Designing a minibinder against GrpE

The starting design is a 65-residue minibinder with two helices joined by an acidic stretch, and it has no reliable modelled position on its target, GrpE from an Actinomycetes bacterium. All structures and binding effects here are inferred by computation, not observed in experiments.

Target sequence: MSQPPAEGEGSTADEVAEILEQELTSLEGDLAGDTGLAGDVDLLMRDLQERTADLQRLHAEYQNYRKRVERDREAVRDAAVATALVELLPVLDDIGRAREHDELDGAFKVVGEALEAAATRLGLEGFGAPGEPFDPTVHEAIAQESSPDVETTTCITVFQQGYRYKDRIVRPARVVVAEPETSAE

Starting design: MSKLSREEIYQRLERTRAILKKIIEFWEEDDDGDDDDDDEAEILEELLQALEELTEFAYRRYYYN

Each variant is built on the reference, the best design so far, and compared with it. Residues numbered up to 65 below are the binder's, and higher numbers are the target's.

1. What does R12H/D30E do in the first helix, where neither Arg12 nor Asp30 has a dependable contact? Prediction: The variant comes out ahead and becomes the reference. His12 hydrogen-bonds to the target's Glu87 and rests on Pro90, while Glu30 just grazes Arg73. A compact polar ring may help seat the helix, though the two mutations cannot be judged separately.

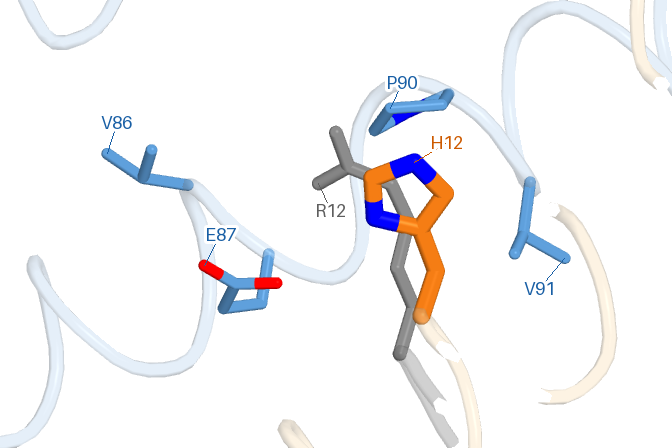
R12H near Glu87 and Pro90, with the old side chain gray, the new one orange and target residues blue. The close-ups each come from a single predicted structure, whose polar contacts are dashed; the text goes by what most predictions agree on, which may be fewer bonds.

2. His12 touches Glu87 and Pro90, and Glu46 in the second helix forms a salt bridge with Arg121. How does H12W/E46Y fare? Prediction: It falls far behind, and its position on the target becomes uncertain. Tryptophan may be too bulky for the histidine's place, and tyrosine lacks the charge to pair with Arg121.

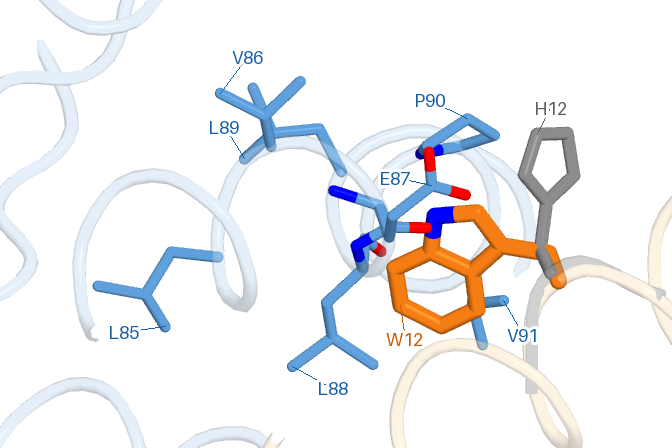
H12W laid onto the earlier design's pose, near the target's Glu87, Pro90 and Val91.

3. What about R15Y/I19L in the first helix, where Arg15 forms a salt bridge with Glu87 and Ile19 lies against Thr83 and Ala84? Prediction: This variant comes out far behind, with no dependable placement. Losing the positive charge beside Glu87 is a plausible cause, although leucine's different branching could also matter.

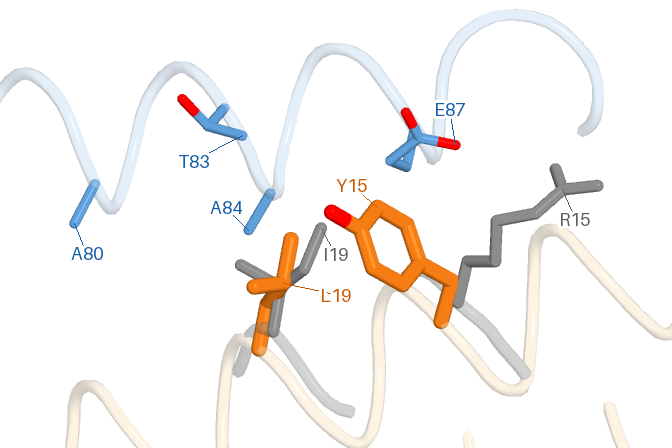
R15Y/I19L beside the target's Thr83, Ala84 and Glu87.

4. Ile19 covers Thr83 and Ala84, while Phe57 in the second helix meets Ala107 and Phe108. Where does I19A/F57I land? Prediction: Behind the reference. Ala19 reaches only Ala84, whereas Ile57 keeps both partners and adds Val111. Thr16 trades Ala84 for a hydrogen bond to the Leu88 backbone, and Ala50 leaves Ala114. Thinner packing at position 19 may be the cost.

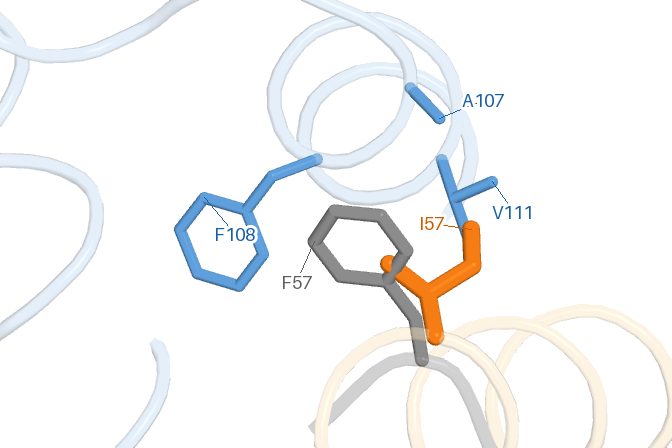
F57I against the target's Ala107, Phe108 and Val111.

5. Neither Asp36 nor Ala58, both in the second helix, touches the target consistently. What follows from D36E/A58L? Prediction: The pair comes out ahead and is carried forward. Neither new residue makes a lasting contact, and packing of Leu51 on Leu115 and Glu53 on Val111 fades, so the contacts leave the gain unexplained. Glutamate does generally suit a helix better than aspartate.

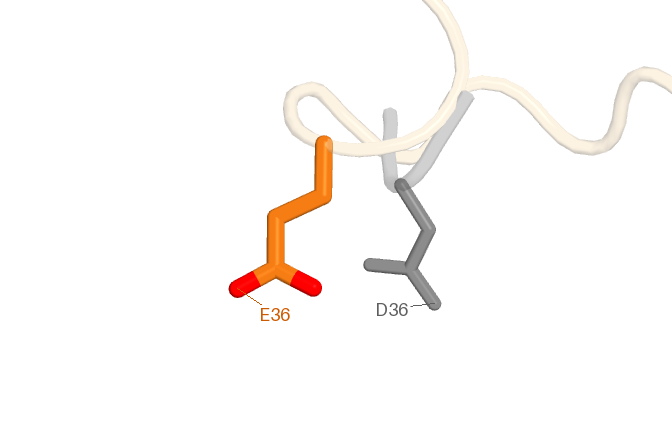
D36E, with no target residue close enough to be drawn.

6. How does L13H/E53F/F57M compare, given that Leu13 sits on Val91, Glu53 brushes Val111, and Phe57 covers Ala107, Phe108 and Val111? Prediction: It ends up far behind, and the binder has no settled pose. Polar histidine may be a poor partner for nonpolar Val91, but any of the three mutations could be responsible.

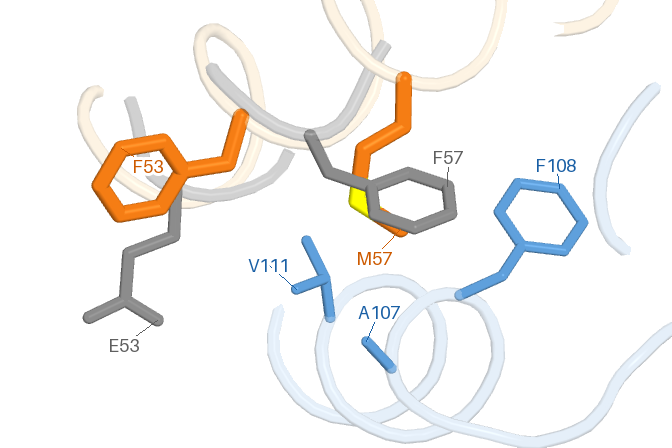
E53F/F57M near the target's Ala107, Phe108 and Val111.

7. Ile23 in the first helix rests on Ala80 and Val81, and Asp31 in the loop has no regular partner. What is the effect of I23V/D31Y? Prediction: The variant comes out behind. Val23 keeps only Ala80, and Tyr31 finds no steady contact. The binder's Asp37 also approaches the like-charged Glu70, Leu51 regains Leu115, and Ala50 loses Ala114. Valine may be too short to span this patch.

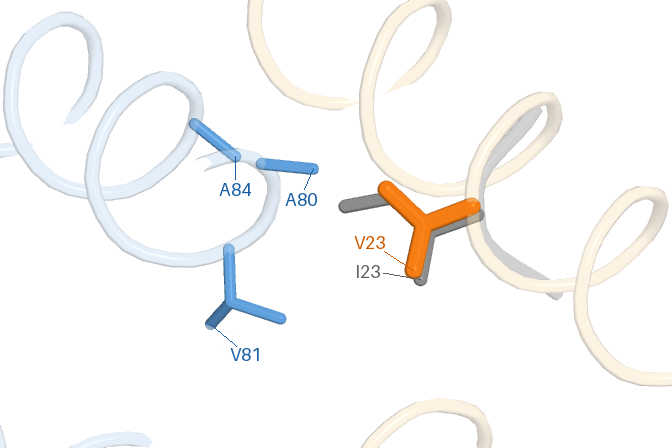
I23V facing the target's Ala80, Val81 and Ala84.

8. What happens with I19S/D31Y, which replaces the isoleucine on Thr83 and Ala84 along with the unengaged loop aspartate? Prediction: The reference stays ahead. Ser19 retains only Ala84, and Tyr31 skims Arg73 and Arg77. His12 gains a hydrogen bond to the Glu87 backbone, while Leu51 again finds Leu115 and Ala50 leaves Ala114. As with alanine, a small residue at 19 seems to leave Thr83 uncovered in this arrangement.

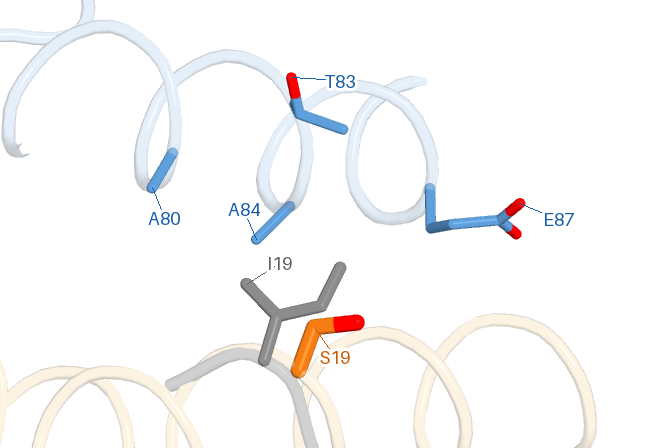
I19S near the target's Thr83, Ala84 and Glu87.

9. Leu20 in the first helix lies on Ala84, and Asp31 remains free. Does L20V/D31Y make a difference? Prediction: It comes out about level, so the reference stands. Val20 hardly reaches Ala84, Tyr31 has no lasting partner, Leu51 gains Leu115 and Leu47 loses Ala119. Tyr31 appears tolerable, which points tentatively to positions 23 and 19 in the previous two variants.

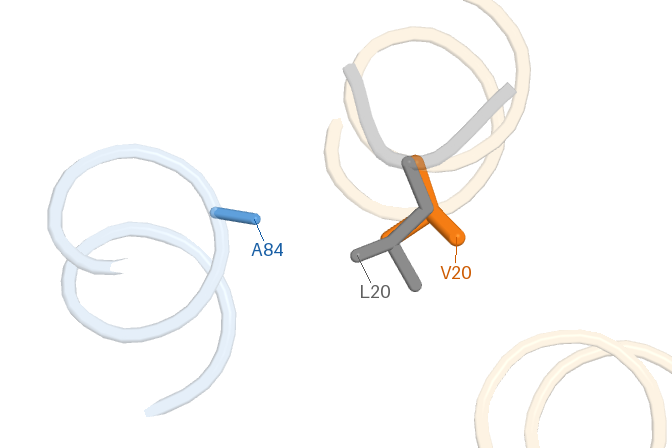
L20V opposite the target's Ala84.

10. What comes of L13P/L54F, where Leu13 contacts Val91 and Leu54, in the second helix, contacts Phe108 and Val111? Prediction: This pair finishes behind. Pro13 stays on Val91, and Phe54 extends its reach to Val91, Ile95, Gly112 and Leu115. Leu51 gains Leu115, and Ala50 loses Ala114. Proline may disrupt the first helix, or the ring may crowd the interface despite touching more of it.

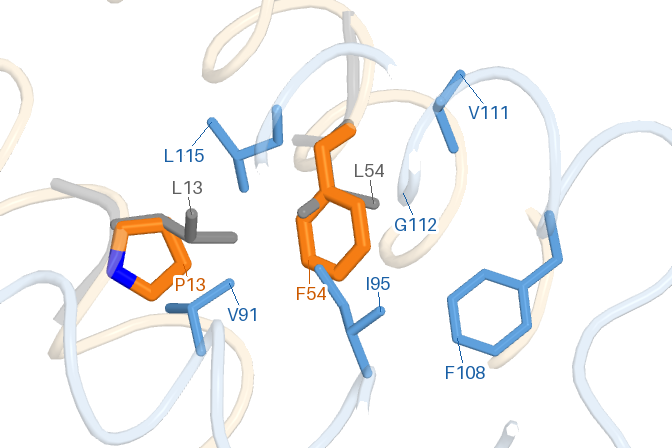
L13P/L54F among the target's Val91, Ile95, Phe108, Val111 and Leu115.

11. Along the second helix, Asp39 has no steady partner, Leu47 meets Ala118 and Ala119, and Phe57 meets Ala107, Phe108 and Val111. How does D39R/L47I/F57I do? Prediction: It moves ahead and becomes the reference. Ile47 contacts Leu88, Leu115 and Ala118, Ile57 keeps the same partners, and Arg39 stays unengaged. The first helix shifts: His12 hydrogen-bonds to Asp94 instead of Glu87, Thr16 bonds to the Glu87 backbone, Ile19 exchanges Thr83 for Glu87, and Arg15 stops packing against Glu87. Nesting Ile47 between the target's leucines may help, though no mutation is tested alone.

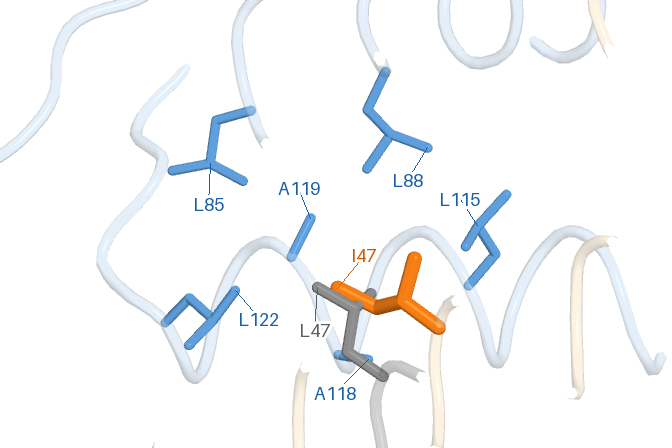
L47I surrounded by the target's Leu88, Leu115, Ala118 and Ala119.

12. His12 now lies against Pro90 and hydrogen-bonds to Asp94, with Leu13 on Val91. What does H12Y/L13T bring? Prediction: The variant drops far behind. Tyr12 touches Pro90 and Val91 and bonds to the Glu87 backbone, but loses Asp94, while Thr13 disengages. Ile9 leaves Asp94 and Trp27 leaves Ala80, although Glu40 gains a salt bridge with Lys166. A larger ring and a more polar neighbour probably unseat the first helix.

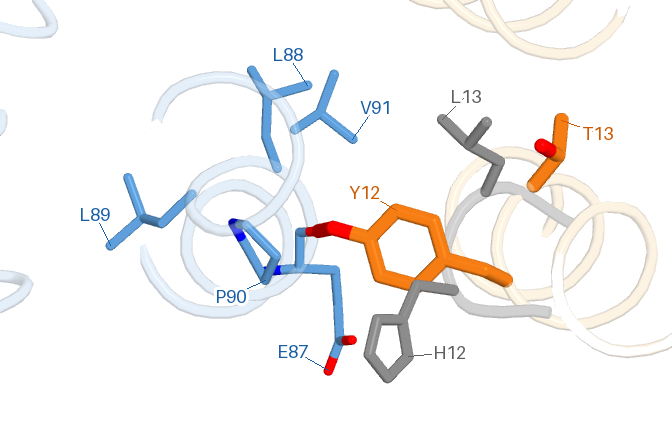
H12Y/L13T near the target's Glu87, Pro90 and Val91, with the old binder laid onto the new pose.

13. Thr16 bonds to the Glu87 backbone and touches Leu88, while Glu40 in the second helix rests on Leu122, close to acidic Asp78. What is the result of T16A/E40I? Prediction: The variant comes out ahead and takes over as the reference. Ile40 keeps Leu122, and Ala16 only brushes Glu87, Leu88 and Val91. Ile23 and Phe26 gain Ala80, while Leu44 loses Leu122. Removing repulsion with Asp78 plausibly helps, and alanine may also steady the first helix.

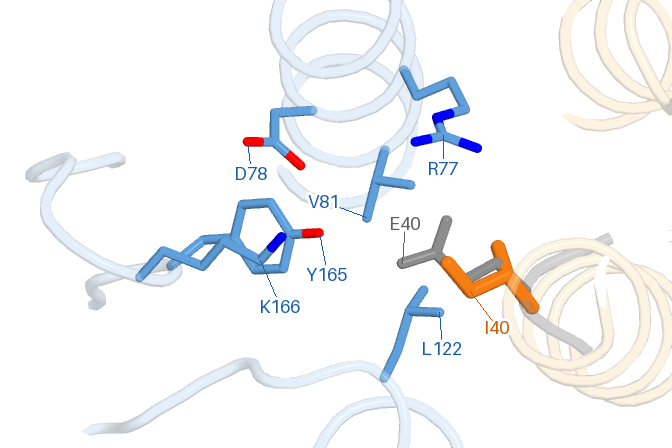
E40I near the target's Asp78, Val81 and Leu122.

14. What about D31Y/A50L, with Asp31 free in the loop and Ala50 against Leu115 from the second helix? Prediction: The two designs finish roughly even, and the reference is kept. Tyr31 lies along Arg73 and Arg77 and hydrogen-bonds to their backbone, while Leu50 adds Val111 and Ala114. The extra contacts bring no clear gain in predicted binding.

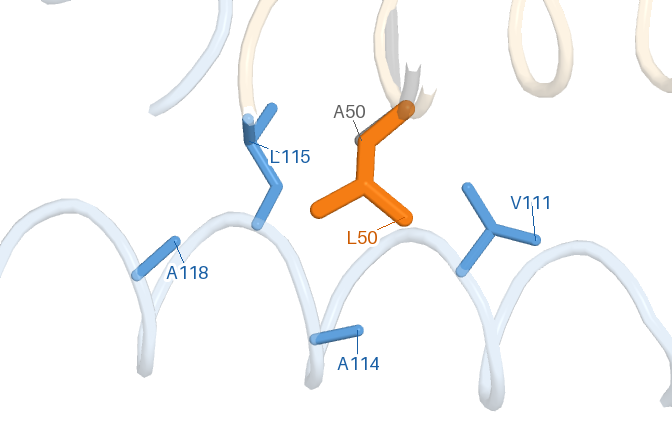
A50L beside the target's Val111, Ala114 and Leu115.

15. Ile19 now leans on Glu87, and neither Glu30 nor Asp31 holds a contact. How does I19S/E30D/D31Y compare? Prediction: It is neither ahead nor behind, and is not adopted. Ser19 still touches Glu87, and the other two remain free. Leu4 gains Arg97, while Leu20 loses Ala84 and Ile23 loses Thr83. Serine may be more acceptable than before because position 19 now faces a polar partner.

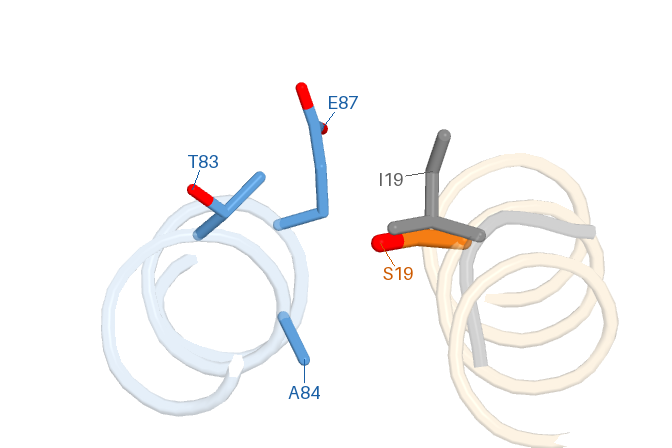
I19S alongside the target's Thr83, Ala84 and Glu87.

16. Ser2, near the binder's N-terminus, grazes Arg97 and His101, and Leu54 sits on Phe108 and Val111. Where does S2D/L54G finish? Prediction: It comes out behind. Asp2 makes no lasting contact, and Gly54 scarcely reaches either partner. Glu36 gains Arg77 and Ile40 gains Arg77 and Val81, but Ile23 and Phe26 leave Ala80, and Phe26 also leaves Val76. Glycine probably leaves a nonpolar gap and loosens the helix.

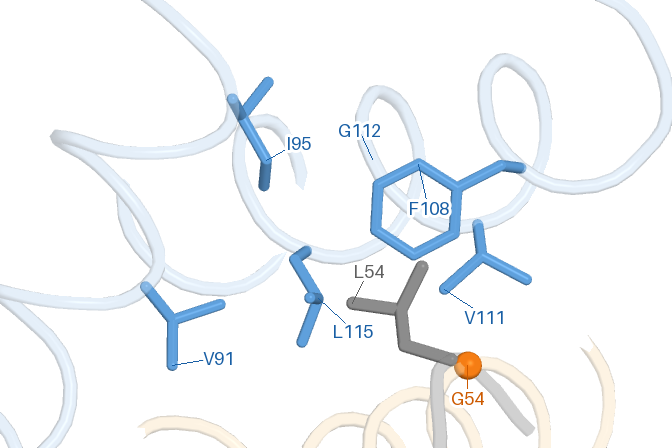
L54G opposite the target's Phe108 and Val111.

17. What does L13I/A50L change, with Leu13 on Val91 and Ala50 on Leu115? Prediction: The variant draws about level, leaving the reference in place. Ile13 keeps Val91, and Leu50 again covers Val111, Ala114 and Leu115. Both sites seem to accept these nonpolar replacements without benefiting.

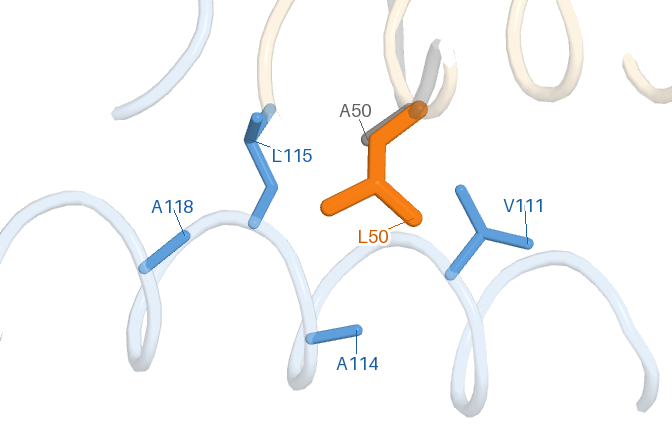
A50L against the target's Val111, Ala114 and Leu115.

The best design overall is variant 13, carrying R12H/T16A/D30E/D36E/D39R/E40I/L47I/F57I/A58L. It comes out far ahead of the start in the prediction and has a confidently modelled interface.

Final design: MSKLSREEIYQHLERARAILKKIIEFWEEEDDGDDEDDRIAEILEEILQALEELTEILYRRYYYN

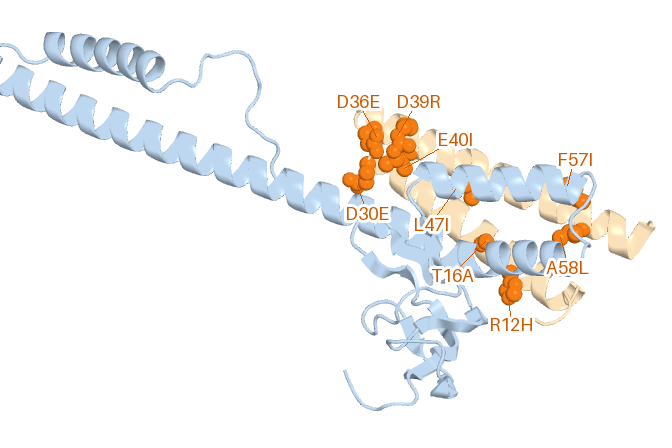
The final complex, with the target pale blue, the binder pale orange and side chains that differ from the start as orange spheres.

What does this target want from a binder? The predictions favor two helices laying nonpolar side chains along its helical surface. In the first, leucine or isoleucine at 13 meets Val91, and Ile23, Phe26 and Trp27 cover the area around Ala80. In the second, Ile40 meets Leu122, Ile47 sits against Leu88 and Leu115, and Leu54, Ile57 and Leu58 gather on Phe108. Position 50 accepts alanine or leucine, and 19 tolerates serine when facing Glu87.

Complementary polar groups border this core in the final model. The binder's His12 hydrogen-bonds to Asp94, and salt bridges join Arg15 to Glu87, Asp32 to Arg73, Asp34 and Asp37 to Arg77, Glu46 to Arg121, and Arg61 to Asp105.

Because mutations came in groups, the cautions are inferences. The predictions favor keeping the charges at 15 and 46 and avoiding larger rings at 12, polar residues or proline at 13, a shorter side chain at 23, an acid at 40 near Asp78, and glycine or phenylalanine at 54.